# Editing a nanobody against L antigen family member 3

An arginine stands near the start of a long helix in L antigen family member 3, marking one end of the site explored here. The site follows that helix and spreads onto a neighbouring strand.

The target sequence: MEALPLHFQLDVPFPCSTEAQIAHNSLSPDAEPRKGGVSRTLSVQDNVLSVHWQADEARILRVSVGSFLEHLSLVVRTMDRFGPALSDS

The starting nanobody: DVQLVESGGGLVHPGGSLRLSCAASGRSFRTYAMGWFRQAPGKDREFVAAITVSDGSTYYADSVQGRFTISRDNDKNSVYLQMNSLKPEDTAVYYCAAAFVTGSPSDEIFYLYWGRGTQVTVSS

Predicted starting complex, target first:
Amino acid sequence: MEALPLHFQLDVPFPCSTEAQIAHNSLSPDAEPRKGGVSRTLSVQDNVLSVHWQADEARILRVSVGSFLEHLSLVVRTMDRFGPALSDS
Amino acid sequence: DVQLVESGGGLVHPGGSLRLSCAASGRSFRTYAMGWFRQAPGKDREFVAAITVSDGSTYYADSVQGRFTISRDNDKNSVYLQMNSLKPEDTAVYYCAAAFVTGSPSDEIFYLYWGRGTQVTVSS
Repeated sequence: MEALPLHFQLDVPFPCSTEAQIAHNSLSPDAEPRKGGVSRTLSVQDNVLSVHWQADEARILRVSVGSFLEHLSLVVRTMDRFGPALSDS
Repeated sequence: DVQLVESGGGLVHPGGSLRLSCAASGRSFRTYAMGWFRQAPGKDREFVAAITVSDGSTYYADSVQGRFTISRDNDKNSVYLQMNSLKPEDTAVYYCAAAFVTGSPSDEIFYLYWGRGTQVTVSS
């Protein structure tokens, strides 16, 4: 069941606040990838990147979330490649 | 980079058991959950089982509930799938996967890293 506007939130934990902030900065420039009906807000608290969507339709929401997850995957893989220098576990 | 390597697959008679292992190499401290998925010939990949890293909660597909057990080994950064009472319909390639975001452990879209798979064949 969908009501207008629709809301969705996703949390992405990182090993430290520096990585969360880097991911935030890398992902922020494309806050509105399609005209009309969806917005996306990114924020960082401690080591968690939070993303909140507001959308007019479920279809538009699903596309925007999917696109974000694809972009996030690239960012995370890049950080994992350089991660031995940042890892302390 | 994170790599996942499955092992323990093979051929087994119906009613038998196998234990699958998945070892993570590289940095895996971003992993929120680890899971097993399987794909039989001509079918879509389906969820089998998952375990969360934070509290060890486990999740199972209905088709394997009570027969399969997922567990973690903190010392080796590994996850295991104990498969008992195997049936011919369990025949599939089994994939280990790791999730990096909060979401449903049964939904494959939240799993960012995947192994190459290990074959399990249950046959007379």

Every structure and outcome here is a computed prediction, untested by experiment. Residues are numbered sequentially along each chain, not by an antibody scheme. All edits are to the binder, in its recognition loops (CDRs). The starting design, which has no reliable pose on the target, is the first running best.

## 1. R30→L and F100→I

Q: With R30→L in CDR1 and F100→I in CDR3, would the predicted complex be more or less stable?

A: More stable. A defined pose emerges, with L30 against target P13 and F14, and I100 against target V76. These nonpolar patches plausibly suit aliphatic side chains, though neither edit is tested alone. Both carry forward.

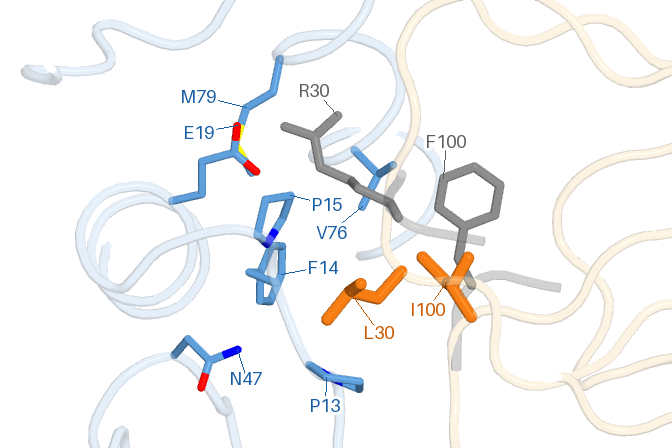
R30→L and F100→I near target P13, F14 and V76, with old side chains gray, new ones orange and target residues blue. Only one of the repeated predictions is pictured each time, with dashes for its possible hydrogen bonds; the text goes by what most predictions agree on, which may be fewer bonds.

## 2. S106→D and I109→L

Q: Do S106→D and I109→L in CDR3 give better predicted affinity than the running best has?

A: No, about equal affinity. Position 106 has no lasting contact as serine or aspartate. I109 only grazes target L69, while L109 rests on both R62 and L69, but the added contact brings no net gain. Neither edit is kept.

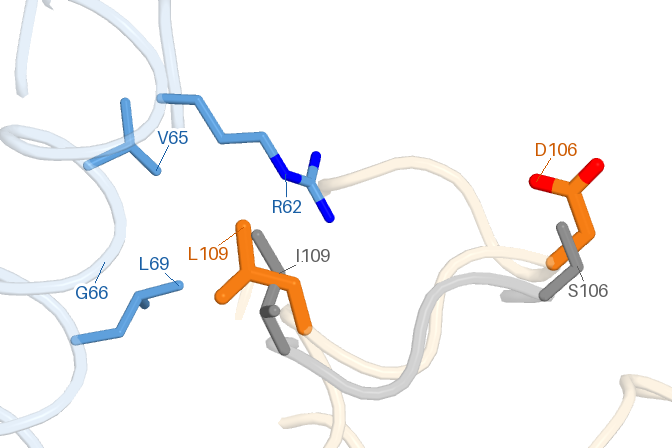
S106→D and I109→L, with target R62 and L69.

## 3. S104→P and I109→L

Q: Do S104→P and I109→L in CDR3 make a better predicted binder?

A: Yes, they do. P104 meets target F8, where serine had no steady partner. L109 again reaches target R62 and L69, and binder F110 gains target V65. The contrast with candidate 2 suggests that proline helps, perhaps by stiffening the loop, though it may need the leucine. Both edits join the running best.

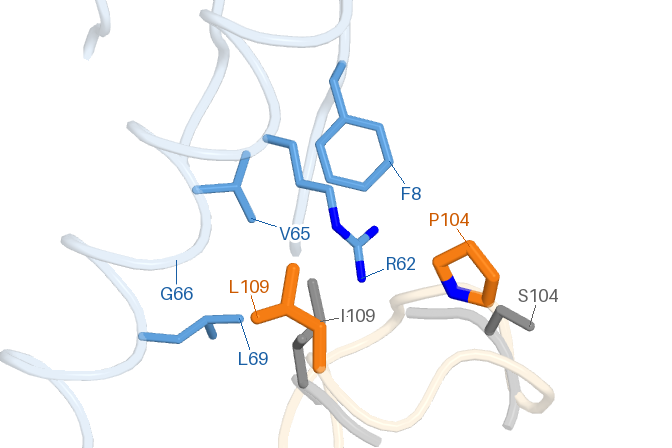
S104→P and I109→L, with target F8, R62, V65 and L69.

## 4. I100→N and T102→S

Q: Are I100→N and T102→S in CDR3 expected to make the binder stickier?

A: No, likely far less sticky. The candidate has no reliable pose and is dropped. In the running best, I100 covers target V76 and T102 hydrogen-bonds to the backbone of target D11. A polar amide facing valine is a plausible cause, although the serine may contribute.

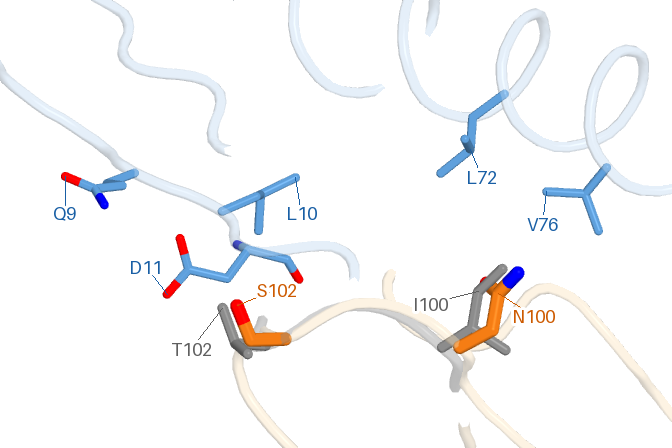
I100→N and T102→S laid onto the earlier pose, with target D11 and V76.

## 5. F29→Y and Y113→L

Q: Would F29→Y in CDR1 and Y113→L in CDR3 make the modelled complex more or less stable?

A: Much less stable. F29 lies against target V76 and D80, whereas Y29 meets P15 instead. L113 loses the tyrosine's contact with target R77. Giving up both holds on the helix probably explains the result, and the running best stands.

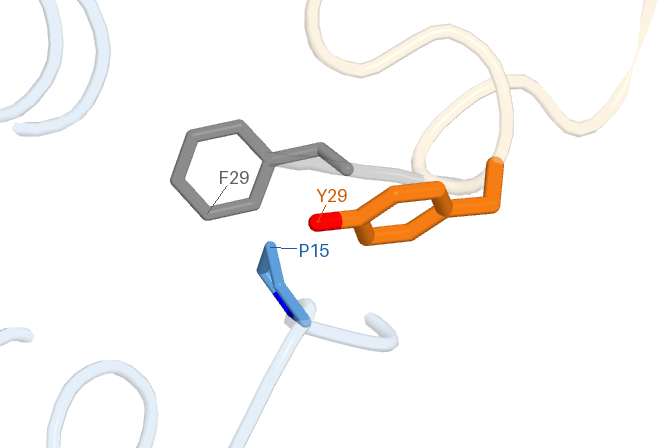
F29→Y beside target P15, with the old binder laid onto the new pose.

## 6. F29→R

Q: Does F29→R in CDR1 improve predicted affinity over the running best?

A: Yes, better affinity. Arginine keeps the phenylalanine's contact with target V76 and forms salt bridges with target E19 and D80. It seems well matched to this mixed patch, offering a hydrocarbon stem for the valine and a positive tip for the acids. The edit carries forward.

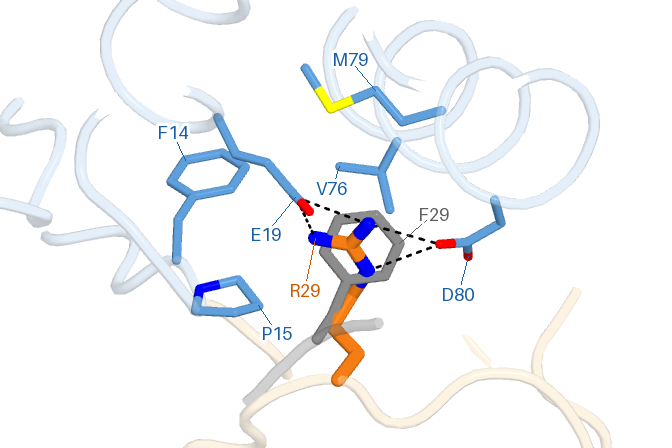
F29→R among target E19, V76 and D80.

## 7. D107→Y and F110→L

Q: Are D107→Y and F110→L in CDR3 predicted to make a better binder?

A: No, a far worse one, with no dependable pose. The edits remove D107's salt bridge to target R62 and the F110 ring that nestles among target F8, L10, V65 and L69, spanning strand and helix. Either loss could be responsible, and both edits are discarded.

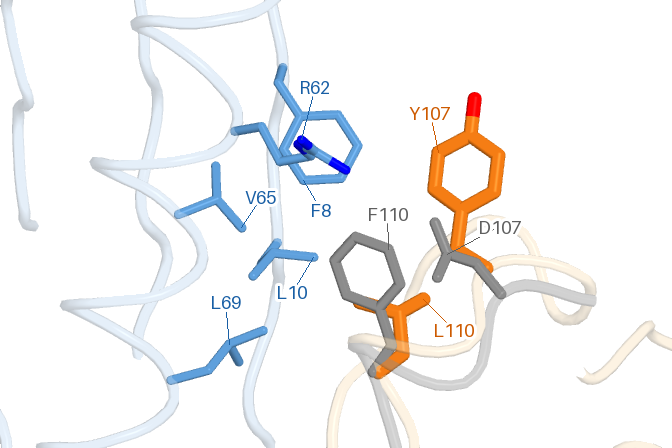
D107→Y and F110→L, with target F8, L10, R62, V65 and L69.

## 8. L30→E and D107→A

Q: Should we expect a stickier binder from L30→E in CDR1 and D107→A in CDR3?

A: No, likely a much less sticky one. L30 touches target P13, F14 and P15, but glutamate keeps only P13. Alanine cannot form the salt bridge to target R62, and binder P104 and L109 lose target F8 and R62, respectively. Both the added and the removed charge may hurt. Neither edit stays.

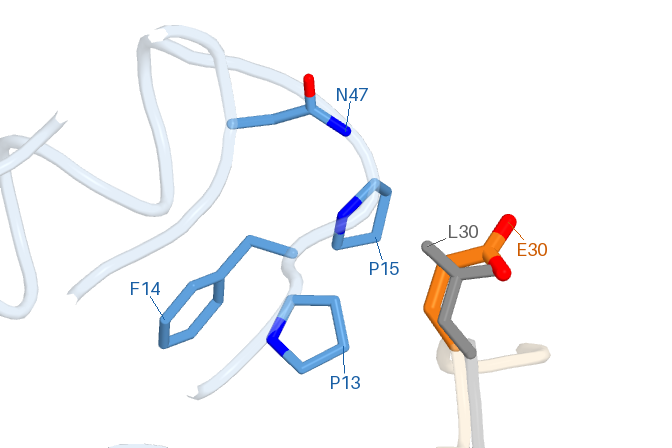
L30→E beside target P13, F14 and P15.

## 9. G103→I and L109→Q

Q: With G103→I and L109→Q in CDR3, would the computed complex be more or less stable?

A: Far less stable. I103 presses on target F8 and L10, where glycine only brushed L10, while Q109 keeps target L69 but loses R62. Binder L30 gains target V76, yet I100 loses it, and binder V101 leaves target L69. Extra bulk at 103 may displace the loop. The pair is dropped.

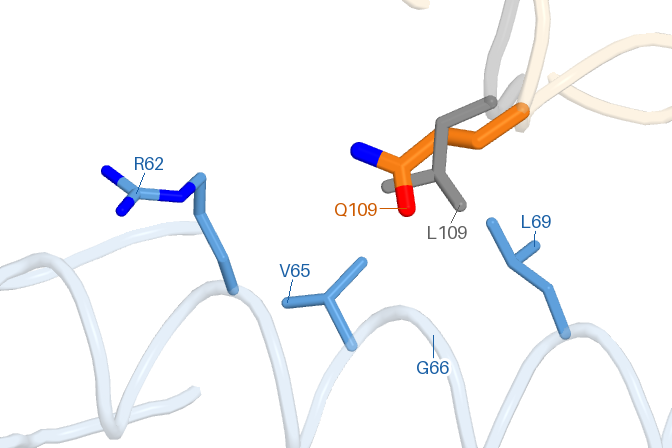
L109→Q beside target R62 and L69.

## 10. V101→F

Q: Does V101→F in CDR3 give better predicted affinity than the running best has?

A: No, much poorer affinity. Phenylalanine retains valine's contacts with target L10, V12 and L69 and adds L72, while binder R29 and L109 also gain contacts. These changes do not explain the decline, though the ring may be too large between strand and helix. Valine stays.

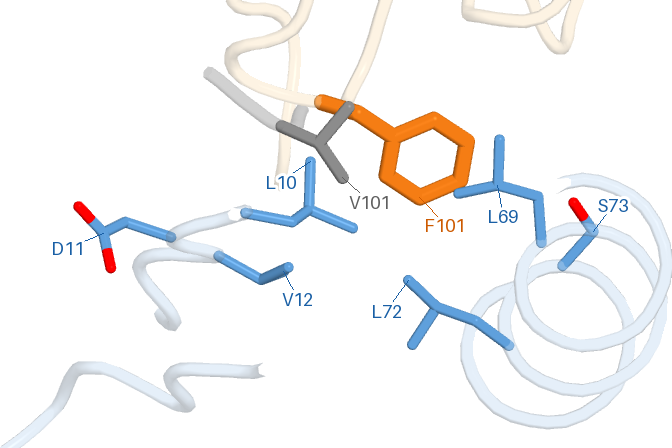
V101→F among target L10, V12, L69 and L72.

## 11. D107→N

Q: Does D107→N in CDR3 make a better predicted binder?

A: No, a far worse one. Asparagine has nearly the shape of aspartate but no charge, and the salt bridge to target R62 disappears. Binder L109 also loses R62, while binder R27 gains a hydrogen bond to the backbone of target D80. This lone edit strongly suggests that the charge matters, and D107 remains.

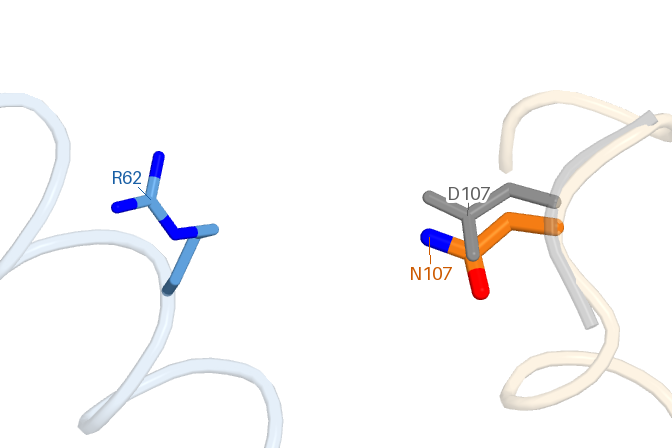
D107→N beside target R62.

## 12. S28→T and T102→S

Q: Are S28→T in CDR1 and T102→S in CDR3 expected to make the binder stickier?

A: No, likely less sticky. Neither residue at 28 holds on to the target, and S102 preserves threonine's hydrogen bonds and packing with target D11. Binder L30 slips off target F14, but otherwise the contacts offer little explanation. The running best is unchanged.

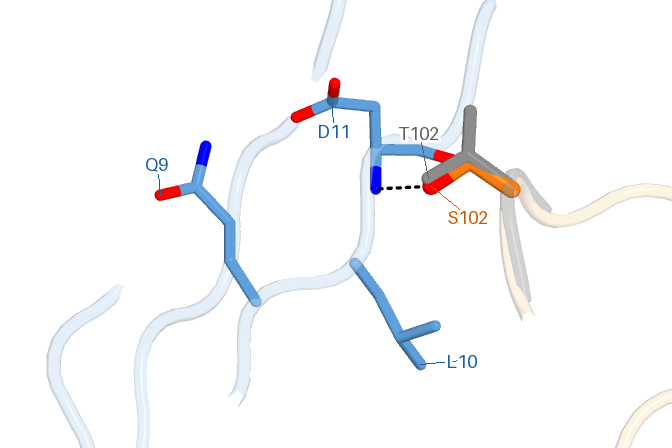
T102→S beside target Q9, L10 and D11.

## 13. T102→H and Y113→W

Q: Would T102→H and Y113→W in CDR3 leave the predicted complex more or less stable?

A: Much less stable. H102 merely skims target L10 and D11, without threonine's hydrogen bonds. Position 113 shifts from target R77 to V76, while binder I100 loses V76 and binder P104 loses target F8. The larger side chains may crowd the loop out of place, and neither is kept.

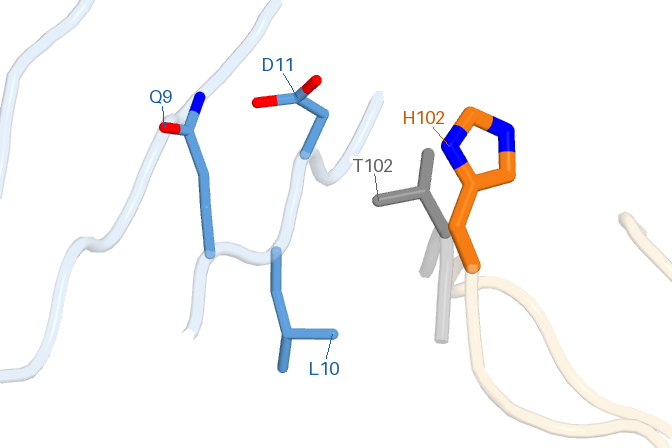
T102→H beside target Q9, L10 and D11.

## 14. T102→M and G103→L

Q: Do T102→M and G103→L in CDR3 improve computed affinity?

A: No, far poorer affinity. The candidate cannot be placed reliably and is set aside. T102 and G103 lie along target D11 and L10, where backbone hydrogen bonding requires a close approach. Two longer side chains plausibly obstruct it.

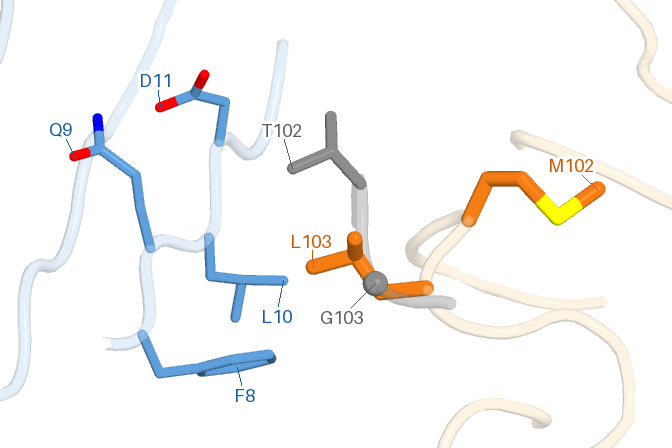
T102→M and G103→L, with target F8, Q9, L10 and D11.

## 15. T102→N and L109→D

Q: Are T102→N and L109→D in CDR3 predicted to make a better binder?

A: No, a worse one. N102 keeps threonine's contacts, adds a hydrogen bond to target D11 and touches target L10. D109, however, hardly reaches leucine's partners, target R62 and L69. Binder D1 loses its salt bridge to target R77, and binder P104 leaves target F8. A charge beside nonpolar L69 may outweigh any gain, and the pair is dropped.

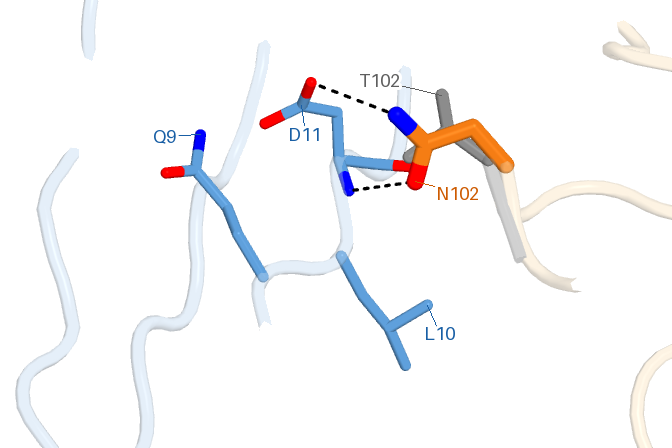
T102→N beside target Q9, L10 and D11.

## 16. G103→V and Y113→F

Q: Should we expect G103→V and Y113→F in CDR3 to make the binder stickier?

A: No, likely far less sticky. V103 sits more firmly on target L10 than glycine does, but binder V101 loses target V12 and L69. F113 gives up target R77 and only grazes V76, and binder D1 loses R77 too. Added bulk, the missing hydroxyl or both could be responsible. The running best holds.

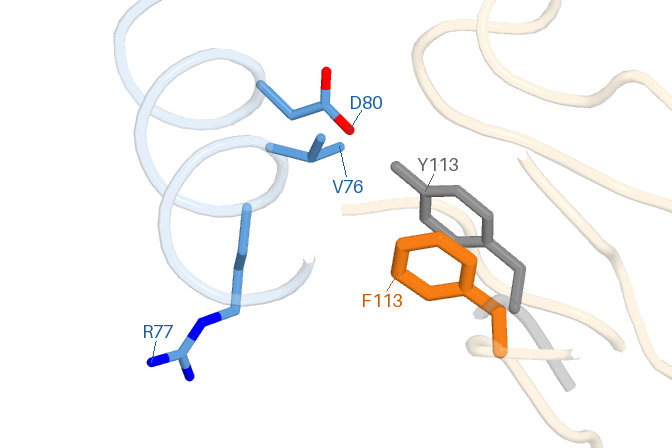
Y113→F near target V76, R77 and D80.

## 17. L30→Y and T102→N

Q: With L30→Y in CDR1 and T102→N in CDR3, would the predicted complex be more or less stable?

A: More stable. Y30 keeps only target P13 of leucine's partners, and binder Y32 joins it there. N102 lacks threonine's backbone-to-backbone bond but hydrogen-bonds to both the backbone and side chain of target D11. Binder D1 loses target R77, so that salt bridge appears dispensable. Rings against proline and an amide against aspartate could each help, and both edits are kept.

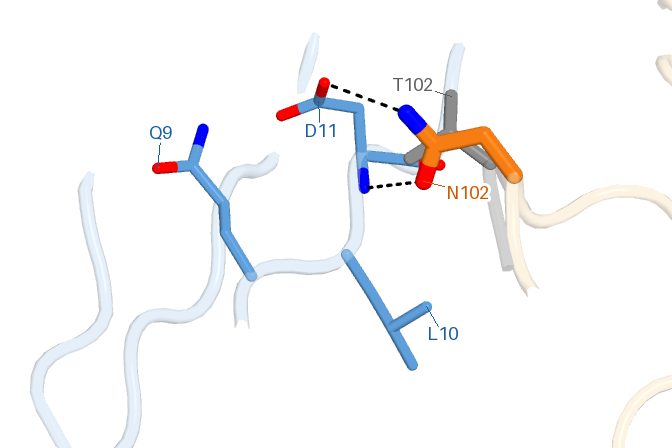
T102→N with target Q9, L10 and D11.

## What this target wants

Candidate 17 is the best overall and is predicted to bind far better than the start. It carries F29→R, R30→Y, F100→I, T102→N, S104→P and I109→L.

Its sequence: DVQLVESGGGLVHPGGSLRLSCAASGRSRYTYAMGWFRQAPGKDREFVAAITVSDGSTYYADSVQGRFTISRDNDKNSVYLQMNSLKPEDTAVYYCAAAIVNGPPSDELFYLYWGRGTQVTVSS

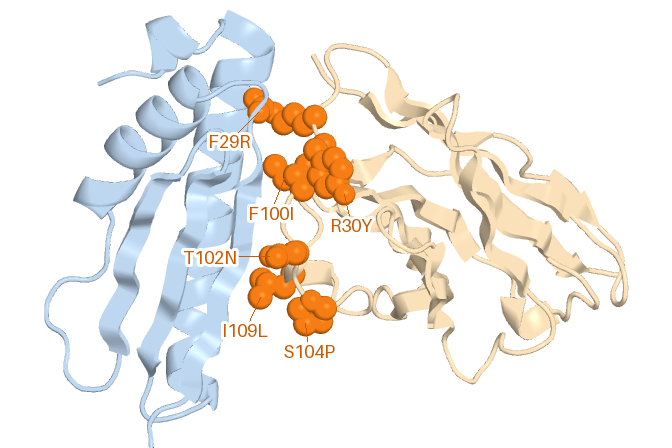
The whole final complex, with the target pale blue, the binder pale orange and side chains that differ from the start as orange spheres.

The predictions favor a nonpolar centre with complementary charges at either end. The clearest evidence comes from single edits: arginine at binder position 29 for target E19 and D80, aspartate at 107 for target R62, and valine rather than phenylalanine at 101.

Between the charges, binder I100, V101, L109, F110 and L112 cover the nonpolar face of the helix and strand. Around them, the best model places tyrosines 30 and 32 on target P13, a small hydrogen-bonding residue at 102 against target D11, and Y113 on target V76 with a hydrogen bond to D80.

The predictions argue against neutralizing 107. Less directly, because those edits come in pairs, they also disfavor polar residues at 100 or 109, bulky ones at 102, and replacing G103, F110 or Y113. A larger side chain can add contacts here and still lower predicted affinity, so the favored choice is one that fits its space and matches its partner's chemistry.